Q: How can an antibody grip a surface where lysines, arginines and histidines crowd around a few hydrophobic side chains? The target is a bacterial core-binding (CB) domain-containing protein.

Target sequence: MESGNATIEPKPQKLLDRVRSAIRLRHYSPRTEEAYVGWIRRFVFFHHKRHPTEMGDAEVRQFLSDLAEKQSVSASTQNQALNALVFLYREVLQLPLGKMEPFVRAKRPKNLPLC

Starting antibody Fv: VH: EVKLEESGGGLVQPGGSMKLSCAASGFTVSKHNTDWVRQSPEKGLEWVAEIISEDLLDAIHYAESVKGRFTVSRDDSKSSVYLQMNSLRAEDTGIYYCSGIPLRYWGQGTLVTVSA VL: QVVLTQSPGIMSASPGEKVTITCSASSSVLTVYWFQQKPGTSPKLWIYSTSNLASGVPARFRGSGSGTSYSLTISRMEAEDAATYYCQQSSESSITFGGGTKLEIK

Co-folded model of the target and the binder:
Amino acid sequence: MESGNATIEPKPQKLLDRVRSAIRLRHYSPRTEEAYVGWIRRFVFFHHKRHPTEMGDAEVRQFLSDLAEKQSVSASTQNQALNALVFLYREVLQLPLGKMEPFVRAKRPKNLPLC
Amino acid sequence: EVKLEESGGGLVQPGGSMKLSCAASGFTVSKHNTDWVRQSPEKGLEWVAEIISEDLLDAIHYAESVKGRFTVSRDDSKSSVYLQMNSLRAEDTGIYYCSGIPLRYWGQGTLVTVSA
Amino acid sequence: QVVLTQSPGIMSASPGEKVTITCSASSSVLTVYWFQQKPGTSPKLWIYSTSNLASGVPARFRGSGSGTSYSLTISRMEAEDAATYYCQQSSESSITFGGGTKLEIK
């Protein structure tokens, strides 16, 4: 035990635990929680385990473009991925993504989605 | 600005040990990935080990050729990552780089020569 | 373990000539990174996520590919492009580099 009045900060939560906590605080469903965690994990591994605090708009666009072009996901699936990454940056990291160009395809994005 | 500086290289006999240091600035070693990569004329660039940020995965991985002989560690208070190399072999000879975030920033390298 | 095989191992090109360097993976990978290294210096990230130029990389460079087949192309060789180029991939637990391609200026 420390000699009384020492201030010891708790060890920071791992990123994905912070994501889960933020989701639960907002009363999102367990299905949404698993979807968001899954998308954030895929994003991290797509960028070779680079930490999200070192990434931003360009890296998000690259990942989403790969989903459309190489994985051939639906527009609704790509939007789910976008929502998870916007949530990560805005709600968990407090590093909001910048405003992306408004010409993102509306129904079937072959290109970069709006952030 | 991110800077990485390796030190601790030199001449060592086969079977010997050596500890390399990577001093980092502009870069919190517990919050970002660090890799050790070595280079020789015979093999080119060869990844050796990674230590993944505590905040992300908090995992350490090694190349098969060094498993059981090399150990990576980090010390936030010294802003440093270390590579402890044991049971050294001639094929471990090379320039050892530390690299961060990952593989985006590289130090200047430190030469390790394993020779009788 | 994914093996990356680069071709050619060494080549020369005249100024203005188109250059293509290939990187072949033993099994499918998500993306490939490319590094440029000049003698006496550390490697520099040159192309990331297969096709994106790192900051400061001239527009004459292009990366492409998917699955097991990747390439780095220089549309018009410049003297400053002479260097060794390495491709690289990451998995969850390991990182591998190609053997390198030494590009010389004629």
């Amino acid at each position: 035990m420390e000699s009384g009045n020492a201030t010891i900060e708790p060890k920071p939560q791992k990123l994905l635990d912070r994501v889960r906590s933020a989701i639960r605080l907002r009363h999102y469903s367990p299905r949404t929680e698993e979807a968001y965690v899954g998308w954030i994990r895929r994003f991290v591994f797509f960028h070779h385990k680079r930490h999200p605090t070192e990434m931003g708009d360009a890296e998000v666009r690259q990942f989403l473009s790969d989903l459309a072009e190489k994985q051939s996901v639906s527009a609704s699936t790509q939007n789910q991925a976008l929502n998870a990454l916007v949530f990560l940056y805005r709600e968990v990291l407090q590093l909001p993504l910048g405003k992306m160009e408004p010409f993102v395809r509306a129904k079937r994005p072959k290109n970069l989605p709006l952030c | 600005e991110v800077k990485l500086e390796e030190s601790g290289g030199g001449l060592v006999q086969p079977g010997g040990s050596m500890k390399l240091s990577c001093a980092a600035s502009g870069f919190t070693v517990s919050k970002h990935n660090t890799d050790w990569v070595r280079q020789s004329p015979e093999k080119g660039l060869e990844w050796v080990a990674e230590i993944i940020s505590e905040d992300l995965l908090d995992a350490i991985h090694y190349a098969e050729s060094v498993k059981g002989r090399f150990t990576v560690s980090r010390d936030d208070s010294k802003s440093s990552v270390y590579l402890q190399m044991n049971s050294l072999r001639a094929e471990d000879t090379g320039i050892y780089y530390c690299s961060g975030i990952p593989l985006r920033y590289w130090g200047q390298g430190t030469l390790v020569t394993v020779s009788a | 373990q994914v093996v990356l095989t680069q071709s050619p191992g060494i080549m020369s090109a005249s100024p203005g000539e188109k250059v293509t360097i290939t990187c072949s993976a033993s099994s499918s990978v998500l993306t490939v990174y490319w590094f440029q290294q000049k003698p006496g210096t550390s490697p520099k990230l040159w192309i990331y996520s297969t096709s994106n130029l790192a900051s400061g990389v001239p527009a004459r460079f292009r990366g492409s590919g998917s699955g097991t087949s990747y390439s780095l192309t220089i549309s018009r060789m410049e003297a400053e492009d002479a260097a060794t180029y390495y491709c690289q991939q990451s998995s969850e637990s390991s990182i591998t580099f190609g053997g390198g391609t030494k590009l010389e200026i004629k």

A: It has to combine polar pairing with close packing. Initially, heavy-chain E50 forms a salt bridge with target K49, heavy-chain L56 and L57 cover target V44 and F45, and light-chain residues surround target H48. Numbering is sequential along each chain. All structures and outcomes here come from computation, not experiment.

Q: What happens with heavy-chain N33W and P102Q plus light-chain Q88N and E92Y?

A: This variant is predicted to bind far worse. It replaces heavy-chain N33, which hydrogen-bonds to the target K49 backbone, and residues touching target R50, H48 and F45. No reliable pose emerges, so the cause is unclear.

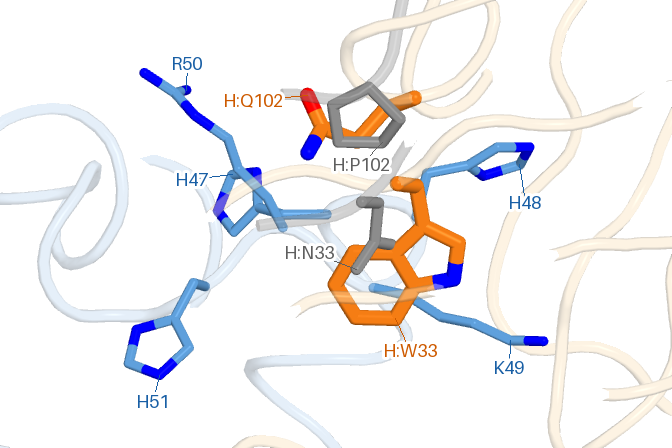
Heavy-chain P102Q and N33W beside target H48, K49 and R50, with old side chains gray, new ones orange and target residues blue. Dashes in these pictures mark polar contacts in a single prediction; only those that persist from model to model count as bonds in the text.

Q: And heavy-chain P102R with light-chain Y48F, S91N and E92N?

A: These are predicted to be severely damaging. Heavy-chain P102 rests against target R50, where arginine might be repelled, and light-chain Y48F removes a hydroxyl near target Q62. The new contacts are too uncertain to check either idea.

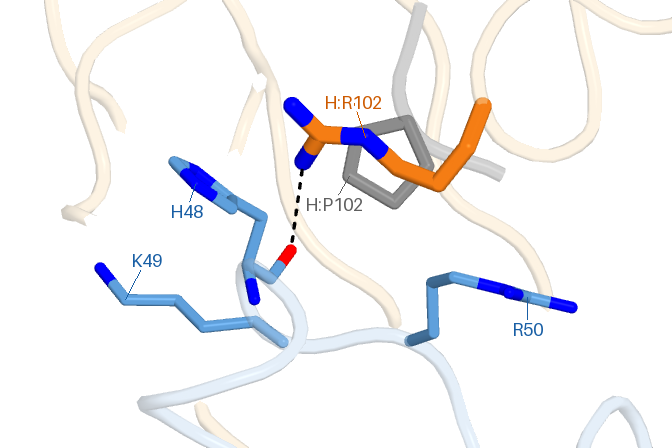
Heavy-chain P102R with target H48, K49 and R50.

Q: What about heavy-chain N33R, D55E and L57F with light-chain Y33F?

A: It is a poorer predicted binder. Heavy-chain E55 gains a salt bridge to target R18, and both phenylalanines pack against the target. However, heavy-chain R33 shifts its hydrogen bond to the target H48 backbone and brings positive charge close to target K49, a plausible cost.

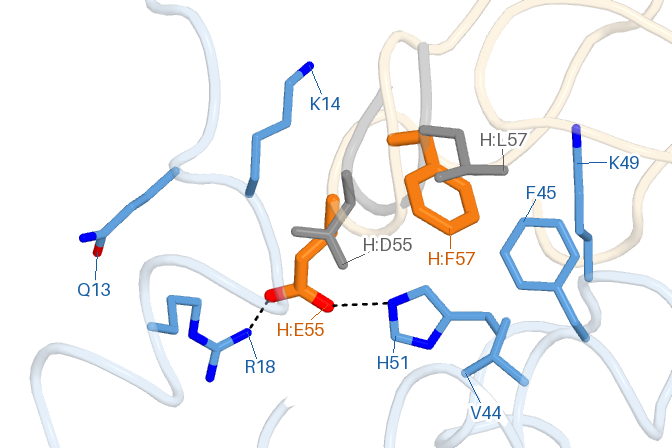
Heavy-chain D55E and L57F with target R18, V44, F45 and H51.

Q: How do heavy-chain L56F and D58E fare with light-chain E92R and S93F?

A: They are predicted to destabilize the complex greatly, leaving no dependable pose. Heavy-chain L56 fits among target V44, K49 and H51, where a ring may be too bulky, though any of the changes could be responsible.

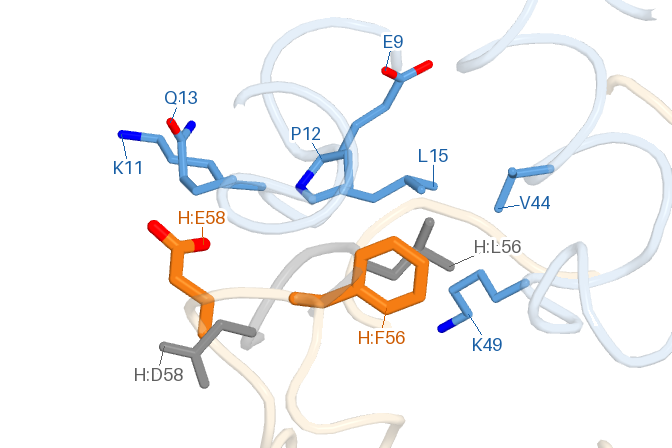
Heavy-chain L56F and D58E with target P12, L15, V44 and K49.

Q: What of heavy-chain D58N with light-chain Y33H?

A: The pair is predicted to diminish binding sharply. Heavy-chain D58 only grazes target K14, whereas light-chain Y33 lies against target H48. The smaller, more polar ring is a suspect, but the variant cannot be placed reliably.

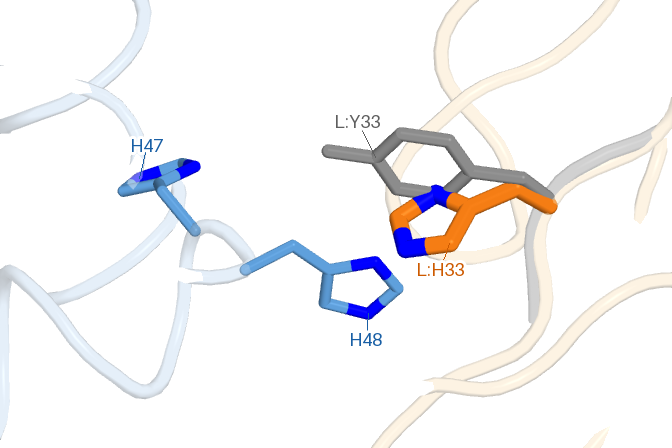
Light-chain Y33H, overlaid on the earlier design's pose, with target H47 and H48.

Q: And heavy-chain L57M alone?

A: It is predicted to boost binding and gives the best design so far. Like leucine, this CDR-H2 methionine contacts target F45 and K49, while heavy-chain E54 loses a backbone hydrogen bond to target K14. The flexible side chain may fit better, but the contacts do not explain the gain.

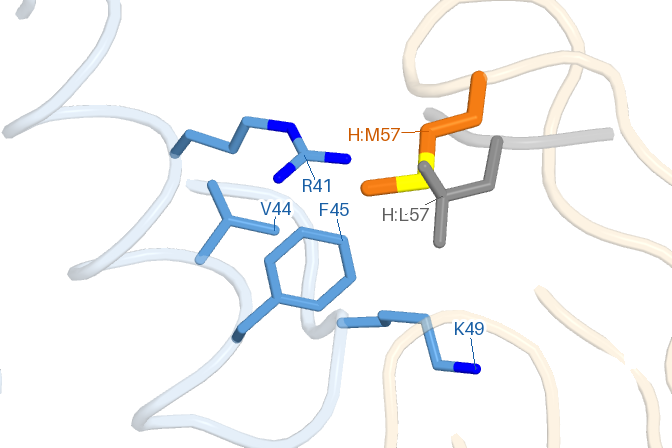
Heavy-chain L57M with target R41, V44, F45 and K49.

Q: What does adding heavy-chain E54K and light-chain Y33F, N52S and S94T do?

A: The variant is predicted to bind better, and all four changes carry forward. The first three positions keep their respective target partners, P12, H48 and Q62, and the fourth still has none. Elsewhere, heavy-chain L103 and light-chain L30 gain packing against target H48 and R42, and light-chain S49 bonds to the target F46 backbone, although some contacts with target H48 and R50 disappear. No single change can take the credit.

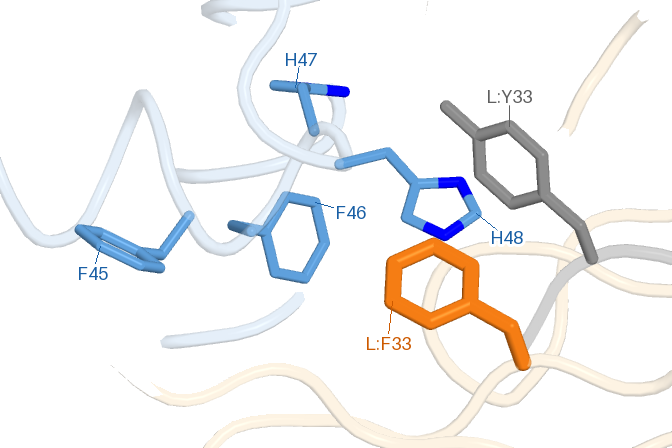
Light-chain Y33F with target F46, H47 and H48.

Q: How about light-chain S91G?

A: It is predicted to be tolerated, without a gain, so serine stays. This CDR-L3 position hydrogen-bonds to target K49 through its backbone, as glycine also does, which probably makes the side chain dispensable.

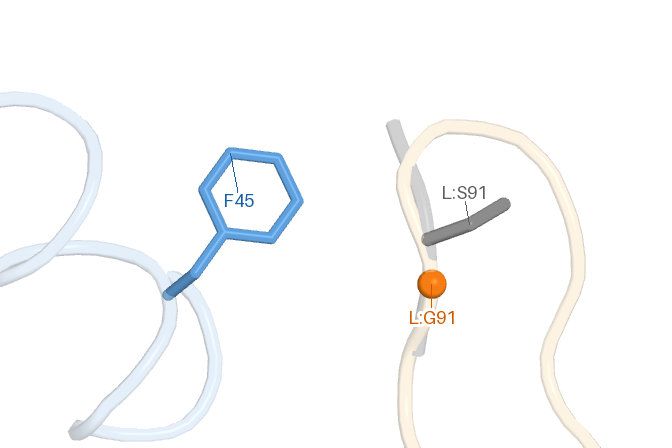
Light-chain S91G with target F45.

Q: And heavy-chain H32W and L56D with light-chain S52R and I95V?

A: This is a much poorer predicted binder, with no trustworthy pose. Heavy-chain L56 now contacts target L15 as well as V44, and burying a carboxylate there would probably be costly. Light-chain S52R also replaces a hydrogen-bond partner of target Q62.

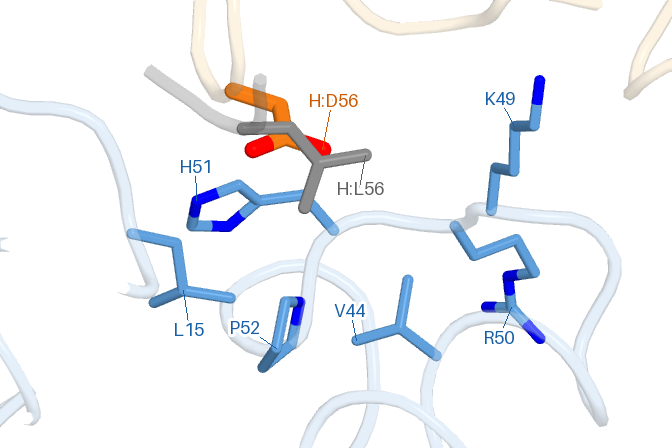
Heavy-chain L56D with target L15, V44, K49 and H51.

Q: What follows from heavy-chain N33S and L103D with light-chain F33S and S90G?

A: They are predicted to be highly damaging. Heavy-chain S33 loses the bond to the target K49 backbone, and heavy-chain D103 and light-chain G90 make no lasting contact. Light-chain S33 hydrogen-bonds to target H48, apparently too little to offset the packing lost around it.

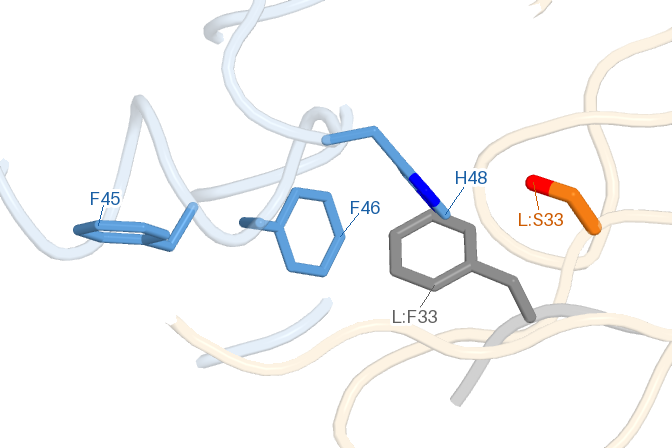
Light-chain F33S with target F45, F46 and H48.

Q: What about heavy-chain H32R, M57L and L103F with light-chain F33Y?

A: The set is predicted to be neutral and is not kept. Heavy-chain R32 gains a salt bridge to target E54, and light-chain Y33 bonds to the target H47 backbone. Heavy-chain L57 still covers target F45, but heavy-chain F103 loses target H48. Gains and losses may cancel.

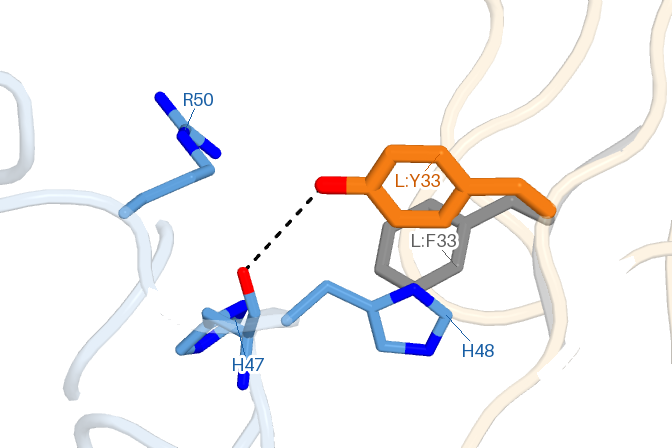
Light-chain F33Y, with the old binder overlaid on the new pose, beside target H47, H48 and R50.

Q: And heavy-chain N33F with light-chain Y48Q?

A: They are predicted to destabilize the complex strongly. Heavy-chain F33 lies against target K49 but cannot hydrogen-bond to its backbone, and heavy-chain L56 loses its backbone bond to target L15. Light-chain Q48 gives up only a faint contact with target Q62, so the heavy-chain change seems the likelier cause.

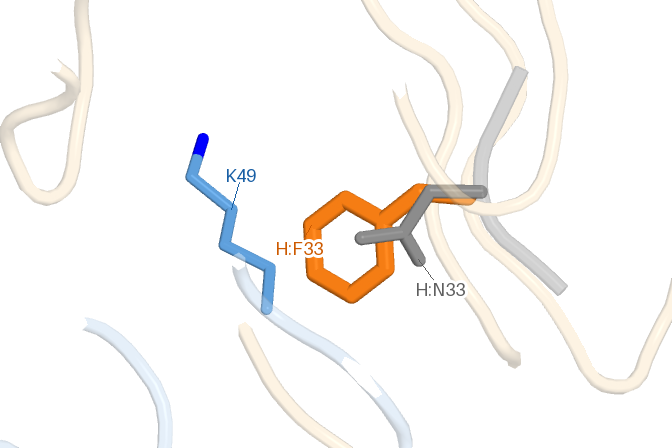
Heavy-chain N33F with target K49.

Q: How does heavy-chain P102N do with light-chain F33L?

A: Predicted binding is about the same, so neither is adopted. In CDR-H3, asparagine trades proline's packing against target H48 and K49 for hydrogen bonds to their backbones. Light-chain L33 still contacts target H48, suggesting that a ring is not essential there.

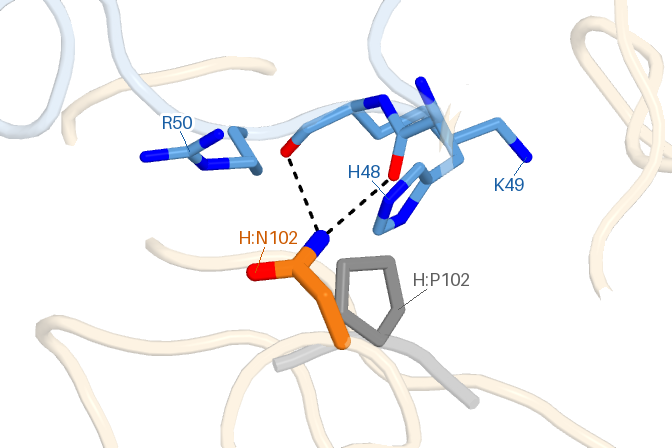
Heavy-chain P102N with target H48, K49 and R50.

Q: What about light-chain S51T?

A: It is predicted to be tolerated, leaving the best design so far unchanged. This CDR-L2 position merely swaps a glancing contact with target K70 for one with target Q62, so an extra methyl probably matters little.

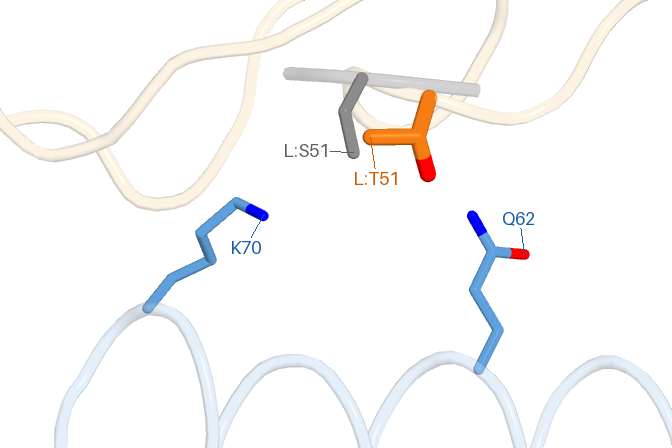
Light-chain S51T with target Q62 and K70.

Q: And heavy-chain E50D, L56R and D58E with light-chain S49E?

A: The variant is predicted to bind far worse, and its placement is unresolved. Shortening heavy-chain E50 could break the salt bridge to target K49. Heavy-chain R56 and light-chain E49 also put charges where neutral residues meet hydrophobic target V44 and F46.

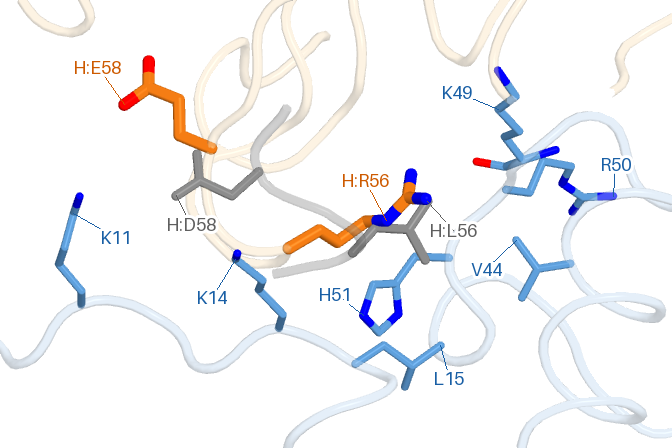
Heavy-chain L56R and D58E, overlaid on the earlier design's pose, with target K14, L15, V44 and K49.

Q: What do light-chain T31S and Y48T do?

A: Together they are predicted to be advantageous, giving the best design so far. In CDR-L1, S31 keeps threonine's packing against target F46 and adds a hydrogen bond to that residue's backbone. Light-chain T48, in the framework, only brushes target Q62, as tyrosine does. New packing appears against target H47, R50 and E54, so the smaller side chains may let the surfaces settle closer.

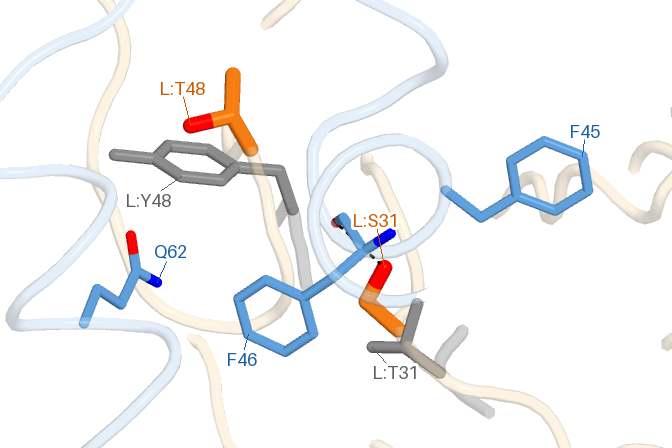
Light-chain T31S and Y48T with target F45, F46 and Q62.

Q: And light-chain F33T, S52R, S90Q and E92L?

A: These are predicted to diminish binding greatly, with no credible pose. They remove the light-chain F33 ring from target H47 and H48 and the light-chain E92 charge that now pairs with target R41. Either loss could matter, as could the two enlarged side chains.

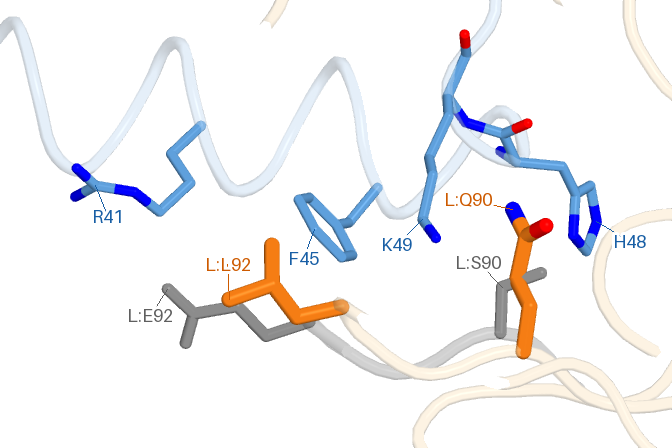
Light-chain E92L and S90Q with target R41, F45, H48 and K49.

Q: Which design is best overall?

A: It carries heavy-chain E54K and L57M with light-chain T31S, Y33F, Y48T, N52S and S94T. It is a far better predicted binder than the start, with a confidently modelled interface.

Its sequence: VH: EVKLEESGGGLVQPGGSMKLSCAASGFTVSKHNTDWVRQSPEKGLEWVAEIISKDLMDAIHYAESVKGRFTVSRDDSKSSVYLQMNSLRAEDTGIYYCSGIPLRYWGQGTLVTVSA VL: QVVLTQSPGIMSASPGEKVTITCSASSSVLSVFWFQQKPGTSPKLWITSTSSLASGVPARFRGSGSGTSYSLTISRMEAEDAATYYCQQSSESTITFGGGTKLEIK

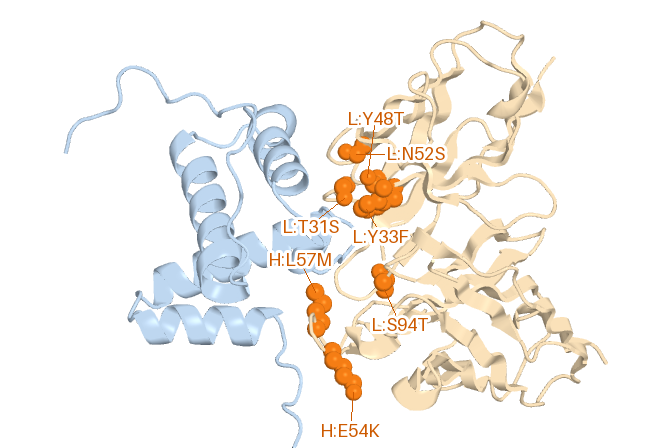
The whole final complex, with the target pale blue, the binder pale orange and side chains that differ from the start as orange spheres.

Q: What does this target want from a binder?

A: The predictions favor polar partners for target K49, with heavy-chain E50 meeting its charge and heavy-chain N33 its backbone. Beside these, they favor aliphatic heavy-chain L56 and M57 over target L15, V44 and F45, and acidic light-chain E92 near target R41. Target H48 appears to suit phenylalanine, tyrosine or leucine at light-chain position 33, while small light-chain S31 and S49 reach the target F46 backbone.

They disfavor variants that replace heavy-chain N33 or light-chain E92, put a charge or ring at heavy-chain position 56, or place a smaller polar residue at light-chain position 33. Those changes always come with others, so each warning remains an inference.